# Antibody design against a DUF721 domain-containing protein

Target, from Candidatus Magasanikbacteria (residues unprefixed): MNSMLDILNSRQNQSALVRGVTAAMIVTAANEILLKRFGKEILEHASAAYVRNETLCIACLSSIAAQEIKLIEQNFLDELNREIPRANLKKIRYLS

Starting antibody Fv (heavy chain H:, light chain L:, each numbered sequentially): VH: EVQLVQSGAEVKKPGESLKISCKGSGYDFTYYAIGWVRQMPGEGLEWLGIIFIVRSSTKYSPSFQGQVTISVDKSINTAYLHWSSLKASDTAMYFCARDEGVSNELGFSSNGLDPWGQGTLVTVSS VL: EIQMTQSPSTLSASVGDRVTITCRASQSIKDYLAWYQQKPGKAPKLLIYKDGTLQSGVPSRFSASGSGTEFTLTISGLQPDDFATYYCQQLRTGLTAFGQGTKVEIK

Computed backbone of the complex, before any changes:
Amino acid sequence: MNSMLDILNSRQNQSALVRGVTAAMIVTAANEILLKRFGKEILEHASAAYVRNETLCIACLSSIAAQEIKLIEQNFLDELNREIPRANLKKIRYLS
Amino acid sequence: EVQLVQSGAEVKKPGESLKISCKGSGYDFTYYAIGWVRQMPGEGLEWLGIIFIVRSSTKYSPSFQGQVTISVDKSINTAYLHWSSLKASDTAMYFCARDEGVSNELGFSSNGLDPWGQGTLVTVSS
Amino acid sequence: EIQMTQSPSTLSASVGDRVTITCRASQSIKDYLAWYQQKPGKAPKLLIYKDGTLQSGVPSRFSASGSGTEFTLTISGLQPDDFATYYCQQLRTGLTAFGQGTKVEIK
């Protein structure tokens, strides 16, 4: 018996699982955009960390990284929402 | 669907000025870079420079610094390559191409050039 | 500035052959390299960028390897559509450069 499969099919867990999978997809896609737009070294200075309240949270180790990402913030959000329409992201919070 | 369309072929004499264009469509032009590449007849590709449109900053190959000007008109999604005084040695095919990279501030690296414009043949002869 | 040197300049091959093109950088560029294909009278087409990532729509017979200063593009099972000139480009710095190109011709 696959107990993980049983949990996935639970009515009580399906909406929470969908939110968790969606958040993971958003974070993965966001880090791919960071790599695409800023190069591999961006990951020494920033990474997408989590989603909360329609807000993508990006951990930044420097204010320069946050400033660079902010220059294209709306384009970044538009690409994420295009790739993952249910994300419906409204803003980015830069965590220091 | 993402396209760069360049202005048509040019035949010029040495000493004349020239401005060729590269119009982007199908994407959010302002948030990406436009690079320019030269290919002399029968020869390879030479990088001329790039404009990072959202930053309003331009970088040139040292070999071409001061010989050309790269600019953009954001209102019509168009980048330009401009010579104030053409030389016979400027005879070449000129391509524009999009780069998805944004910044050099964090050890920037290009993501390669995609897509490319169709090219503009410039012939400079007396 | 980082100089890029390709070899060979010209390569003769037959359909079905395995073809390898080498690109060398004058200093380390990590895995920051792109490969392009260009056919006569056409704009170049991006094939592979960085650590060997295939651009969308590029056949899986194309692959790339290498890091640091030495890189290879490999075409496994050459097809008629693959006869073209190939260029590498360093992506490590904002003052980028192309290799001289490698022409792949029908034997």
């Amino acid at each position: 018996m696959n107990s993980m499969l049983d949990i996935l099919n639970s009515r009580q867990n399906q909406s929470a699982l969908v939110r968790g999978v969606t958040a993971a997809m958003i974070v993965t896609a966001a880090n791919e955009i960071l790599l695409k737009r800023f190069g591999k070294e961006i990951l020494e200075h920033a990474s997408a960390a989590y989603v909360r309240n329609e807000t993508l949270c990006i951990a930044c180790l420097s204010s320069i990284a946050a400033q660079e990402i902010k220059l294209i913030e709306q384009n970044f959000l538009d690409e994420l929402n295009r790739e993952i329409p249910r994300a419906n992201l409204k803003k980015i919070r830069y965590l220091s | 669907e993402v396209q760069l369309v360049q202005s048509g072929a040019e035949v010029k004499k040495p000493g004349e000025s020239l401005k060729i264009s590269c119009k982007g469509s199908g994407y959010d032009f302002t948030y990406y870079a436009i690079g320019w590449v030269r290919q002399m007849p029968g020869e390879g590709l030479e990088w001329l420079g790039i404009i990072f449109i959202v930053r309003s900053s331009t970088k040139y190959s040292p070999s071409f610094q001061g010989q050309v000007t790269i600019s953009v008109d954001k209102s019509i999604n168009t980048a330009y390559l401009h010579w104030s005084s053409l030389k016979a040695s400027d005879t070449a095919m000129y391509f524009c191409a999009r780069d998805e990279g944004v910044s050099n501030e964090l050890g920037f690296s290009s993501n390669g050039l995609d897509p490319w414009g169709q090219g503009t043949l410039v012939t400079v002869s007396s | 500035e980082i100089q890029m040197t390709q070899s060979p300049s010209t390569l003769s091959a037959s359909v079905g052959d395995r073809v390898t093109i080498t690109c060398r950088a004058s200093q380390s560029i990590k895995d920051y390299l792109a490969w392009y294909q260009q056919k006569p009278g056409k704009a170049p087409k991006l094939l592979i960028y960085k650590d060997g990532t295939l651009q969308s729509g590029v056949p899986s017979r194309f692959s790339a390897s290498g890091s640091g200063t030495e890189f290879t593009l490999t075409i496994s099972g050459l097809q008629p559509d693959d006869f073209a000139t190939y260029y590498c480009q360093q992506l490590r710095t904002g003052l980028t450069a192309f290799g001289q190109g490698t022409k792949v011709e029908i034997k």

All structures and binding effects here are model predictions, and experiments might show otherwise.

## CDR-H3 beside F38 and E68

Q: Is H:G101->L with H:E105->V an upgrade?

A: Yes, a large predicted upgrade, and this becomes the current lead. H:G101 only grazes R37, whereas leucine rests against F38. Valine packs against E68, where glutamate puts two negative charges together. Added nonpolar contact and less repulsion probably outweigh two lost light-chain salt bridges, though this trial cannot divide the credit.

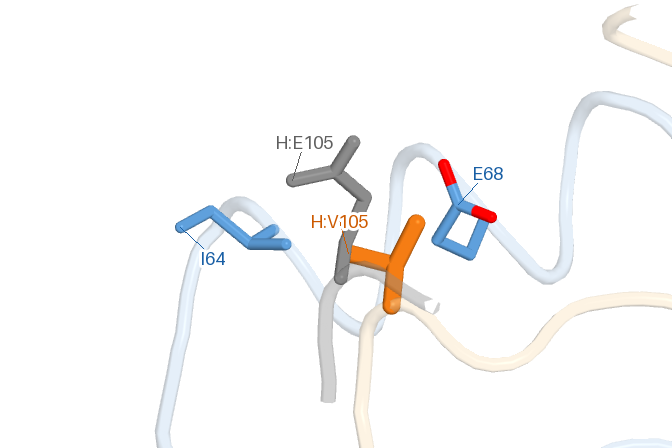
H:E105->V near I64 and E68, with the old side chain gray, the new one orange and target residues blue. Each close-up shows one of several predicted models, with close polar atoms joined by dashes; some don't hold up in repeat predictions, and the text doesn't count them.

Q: Is the H:V105->E variant going to bind the target worse?

A: Yes, much worse in the model. Restoring glutamate alone removes the packing on E68 and leaves the position without a lasting contact. The binder shifts, and H:V102 loses I72. An acid seems poorly suited beside E68.

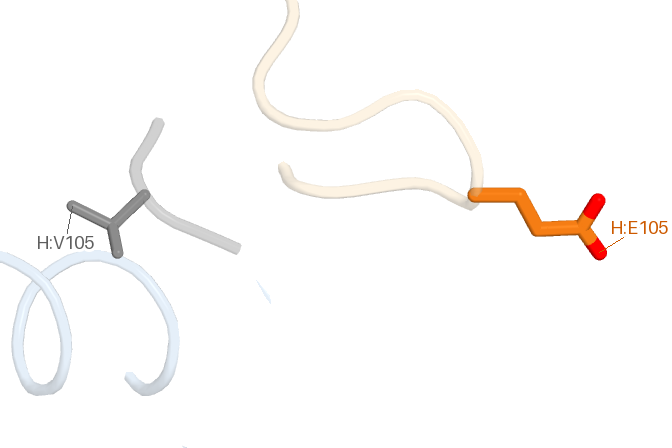
H:V105->E, with the old binder superimposed on the new pose and no target residue close enough to draw.

## CDR-H1 and the helix around N75

Q: Does H:D28->W help or hurt?

A: It hurts predicted binding. Aspartate hydrogen-bonds to N75, while tryptophan leans on D78 instead. A bulky ring against a charged residue is apparently a poor exchange for that bond.

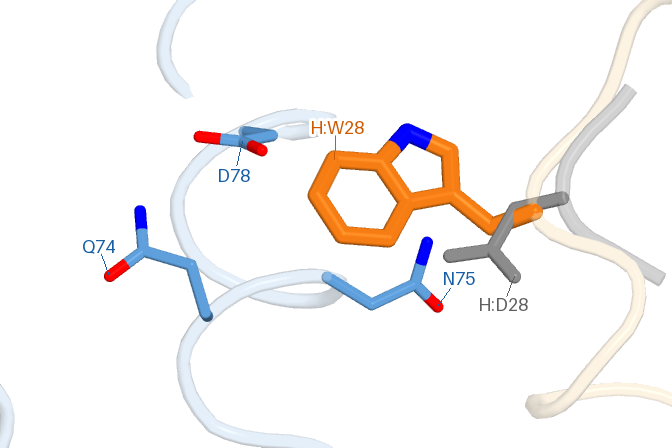
H:D28->W near Q74, N75 and D78.

Q: Is H:Y31->D with H:S109->T an upgrade?

A: No, a large predicted downgrade, with no reliable placement on the target. In the current lead, H:Y31 touches R37, I72, N75 and E79, and CDR-H3's H:S109 hydrogen-bonds to the K40 backbone. Aspartate gives up the ring and may repel E79, but threonine's extra methyl could also interfere.

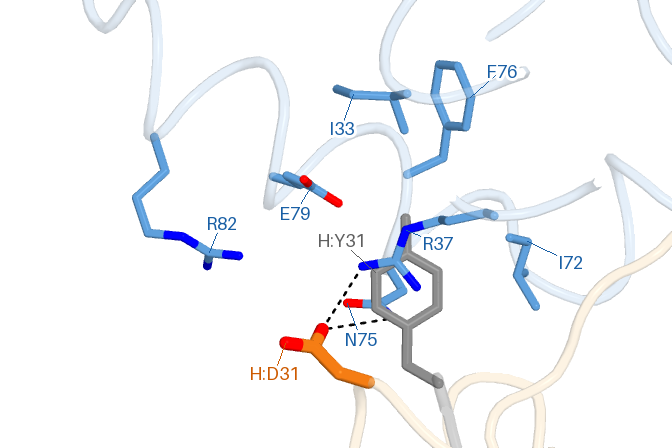
H:Y31->D among target residues including R37, I72, N75 and E79.

## The heavy-chain loops around R37 and its neighbors

Q: Is the variant with H:L101->F and H:G107->R going to bind worse?

A: Yes, it is expected to bind far worse. Phenylalanine extends leucine's F38 contact to R37 and G39, and arginine forms a salt bridge with E41, which glycine only brushes. However, H:S109 loses its bond to K40 and H:N111 its packing on K36. Either larger side chain may disturb the loop.

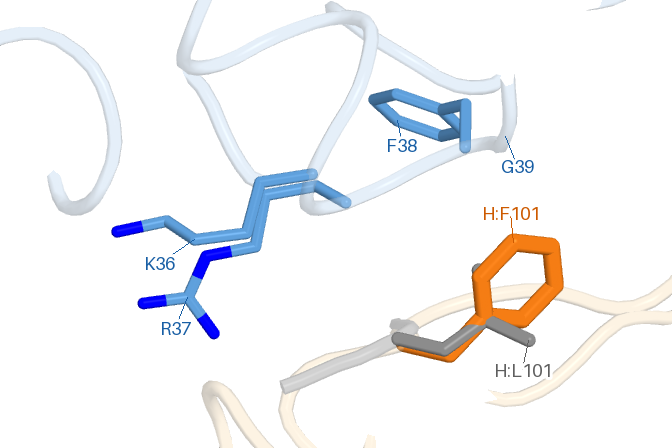
H:L101->F near K36, R37, F38 and G39.

Q: Does H:V102->E help or hurt?

A: It hurts badly in the prediction, leaving no dependable pose. Valine packs on R37 and I72 while making a backbone-to-backbone hydrogen bond with R37. Glutamate might seem a natural partner for arginine, but it probably brings charge into a snug, partly nonpolar site.

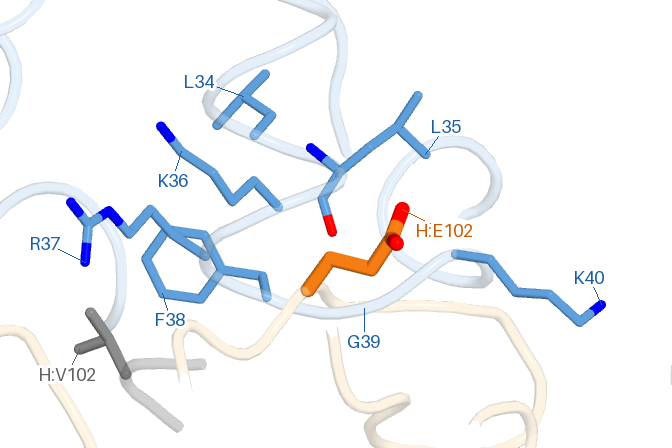
H:V102->E, overlaid on the earlier pose, near target residues including R37 and F38.

Q: Is H:Y31->S with H:V105->H an upgrade?

A: No, a steep computed downgrade. Serine keeps the backbone bond to R37 and touches I72 and N75, but loses tyrosine's packing on R37 and all contact with E79. Histidine packs on E68 as valine does and adds a hydrogen bond, yet the pose shifts. The missing tyrosine is a plausible cause, though either replacement could contribute.

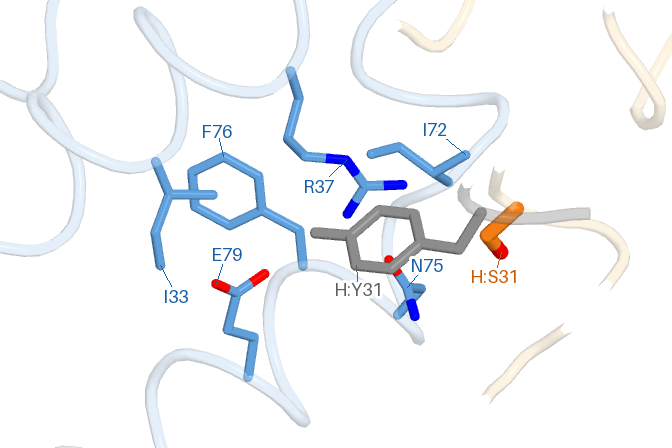
H:Y31->S near target residues including R37, I72, N75 and E79.

Q: Is H:L101->F alone going to make binding worse?

A: Yes, far worse by prediction. Leucine sits against F38, but with phenylalanine the model finds no convincing arrangement. This replacement is therefore harmful even without H:G107->R, perhaps because a rigid ring fits less well than a smaller, flexible chain.

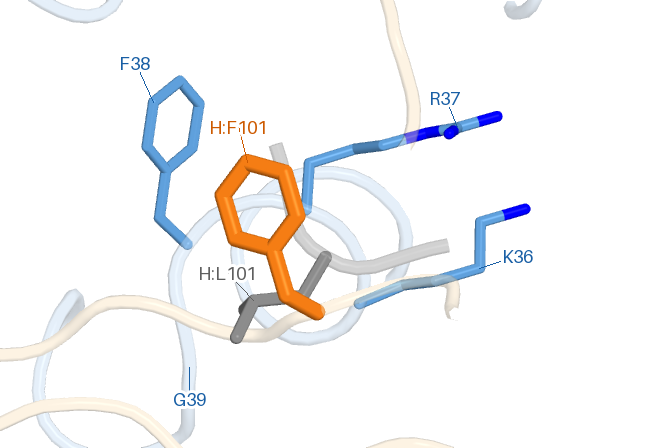
H:L101->F, overlaid on the earlier pose, near K36, R37, F38 and G39.

Q: Does H:N111->M help or hurt?

A: It hurts modelled binding severely, and the binder's position becomes uncertain. Asparagine packs on K36 and hydrogen-bonds to its backbone. Methionine has no amide to supply that bond, which likely helps anchor the loop.

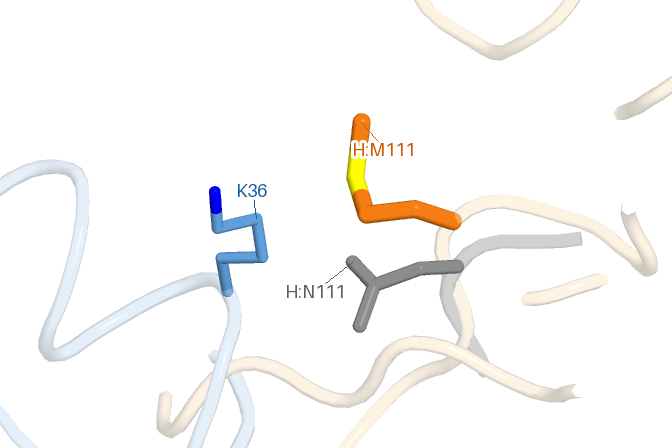
H:N111->M, overlaid on the earlier pose, beside K36.

Q: Is H:L106->I an upgrade?

A: No, more of a predicted sidegrade, so the current lead stays. Isoleucine keeps leucine's contacts with I42, H45 and A65 but drops E68, and H:V54 loses L71. This largely nonpolar patch seems to accept either shape.

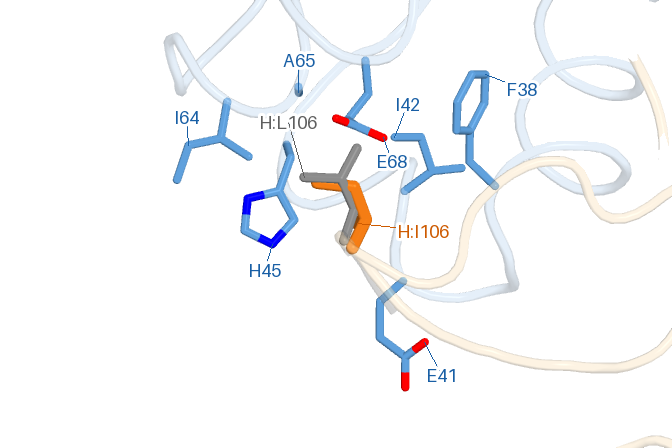
H:L106->I among target residues including I42, H45, A65 and E68.

Q: Is the H:Y31->H variant going to bind worse?

A: Yes, the model expects much weaker binding. Like serine, histidine retains the R37 backbone bond and the I72 and N75 contacts, but loses the packing on R37 and both packing and hydrogen bonding with E79. Tyrosine's length and hydroxyl appear to matter, beyond simply having a ring.

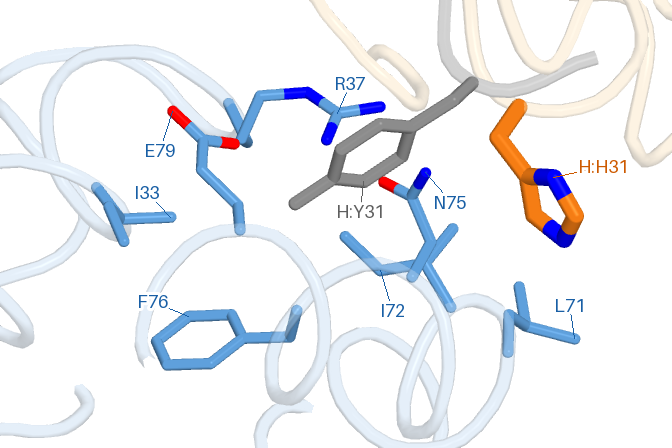
H:Y31->H near target residues including R37, I72, N75 and E79.

Q: Does H:V102->L help or hurt?

A: It hurts, according to the model. Leucine makes the same backbone bond and touches R37 and I72 just as valine does, so the contacts do not explain the loss. Valine's compact shape may simply fit better.

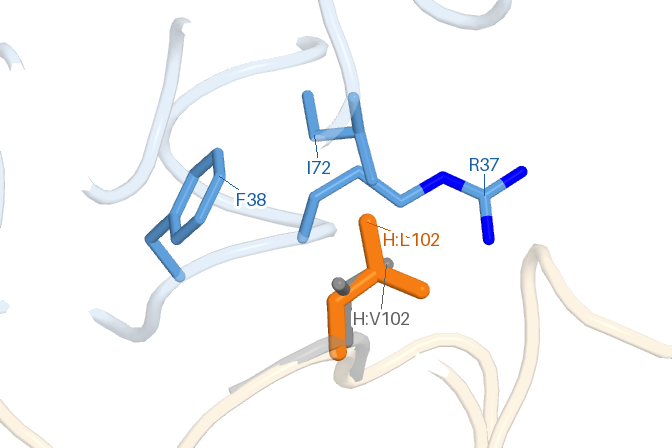
H:V102->L near R37, F38 and I72.

Q: Is H:R55->Q with H:V102->F an upgrade?

A: No, a major predicted downgrade, without a trustworthy pose. In CDR-H2, H:R55 forms a salt bridge with E68 and packs on L71, and neutral glutamine cannot keep that bridge. Phenylalanine may also crowd valine's place between R37 and I72. The two effects cannot be separated.

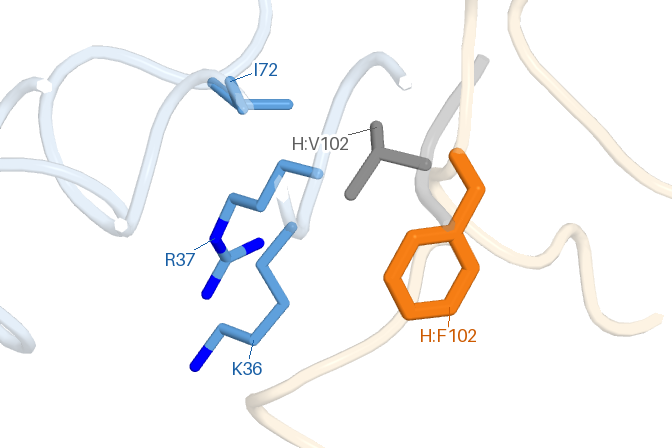
H:V102->F near K36, R37 and I72.

## Both chains along K36 to E41

Q: Is the L:R92->Y variant going to bind worse?

A: No, it is predicted to bind better and becomes the current lead. In CDR-L3, arginine holds a positive charge close to K40. Tyrosine instead packs on that lysine and hydrogen-bonds to it through its own backbone, while H:S109 gains packing there too. Trading repulsion for contact probably explains the gain.

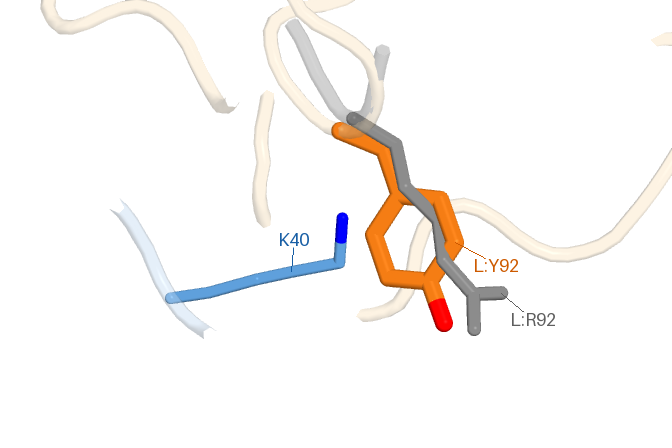
L:R92->Y beside K40.

Q: Does H:Y32->F with H:E100->R help or hurt?

A: It hurts computed binding. Phenylalanine still touches R37 but loses tyrosine's hydrogen bond to it. Arginine gives up glutamate's salt bridges with K36 and R37 and sets a like charge beside K36. H:Y31 also loses E79. The charge reversal is a likely culprit, but it is not tested alone.

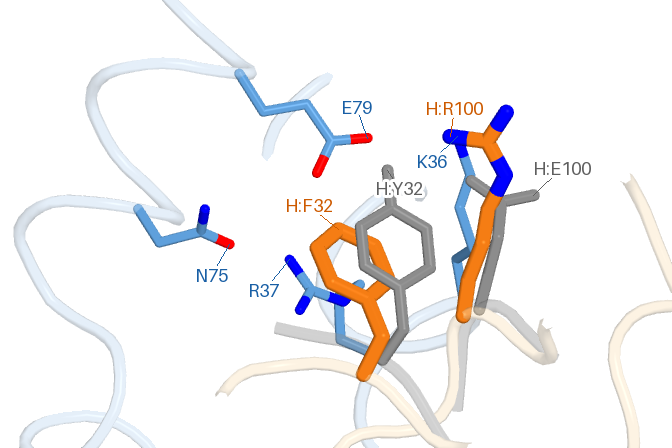
H:E100->R and H:Y32->F near K36, R37, N75 and E79.

Q: Is H:D28->Q with H:F108->Y an upgrade?

A: No, a large predicted downgrade, and the complex cannot be modelled with confidence. In the current lead, H:D28 hydrogen-bonds to N75 and the H:F108 backbone to E41. Glutamine's extra length might spoil the first bond. Tyrosine could in principle keep the second, so the cause remains unclear.

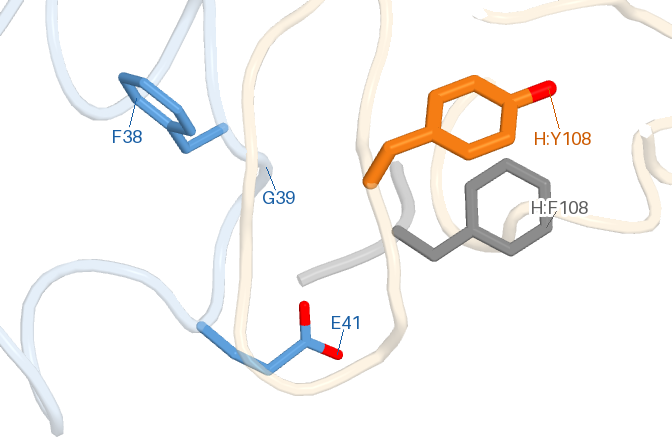
H:F108->Y, overlaid on the earlier pose, near F38, G39 and E41.

## The whole interface

The best design carries H:G101->L, H:E105->V and L:R92->Y, and is predicted to bind far better than the start, with a confidently modelled interface.

Final sequence: VH: EVQLVQSGAEVKKPGESLKISCKGSGYDFTYYAIGWVRQMPGEGLEWLGIIFIVRSSTKYSPSFQGQVTISVDKSINTAYLHWSSLKASDTAMYFCARDELVSNVLGFSSNGLDPWGQGTLVTVSS VL: EIQMTQSPSTLSASVGDRVTITCRASQSIKDYLAWYQQKPGKAPKLLIYKDGTLQSGVPSRFSASGSGTEFTLTISGLQPDDFATYYCQQLYTGLTAFGQGTKVEIK

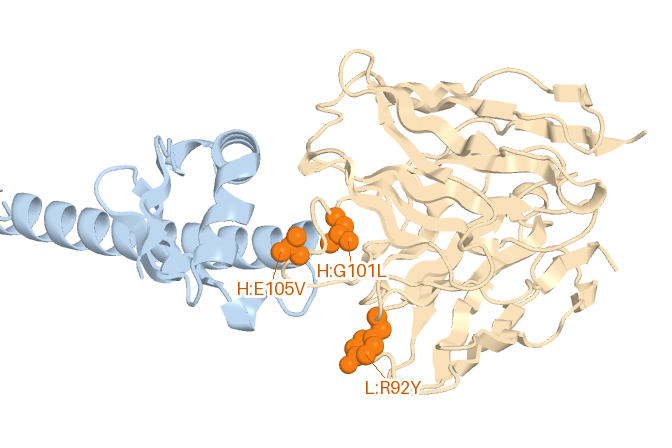
The final complex, with the target pale blue, the binder pale orange and the changed side chains as orange spheres.

The predictions favor modest aliphatic side chains in CDR-H3: leucine at H:101 against F38, valine at H:102 against R37 and I72, valine at H:105 against E68, and leucine or isoleucine at H:106 against I42, H45 and A65.

Around these, they favor tyrosine at H:31 reaching from R37 to E79, tyrosine at L:92 on K40, aspartate at H:28 bonding to N75, and asparagine at H:111 bonding to the K36 backbone. The salt bridges from H:E100 to K36 and R37 and from H:R55 to E68 also look worth keeping, though the evidence comes only from paired replacements.

They argue against like charges beside E68 or K40, a smaller residue at H:31, charge at H:102, and extra bulk at H:28, H:101 or H:102.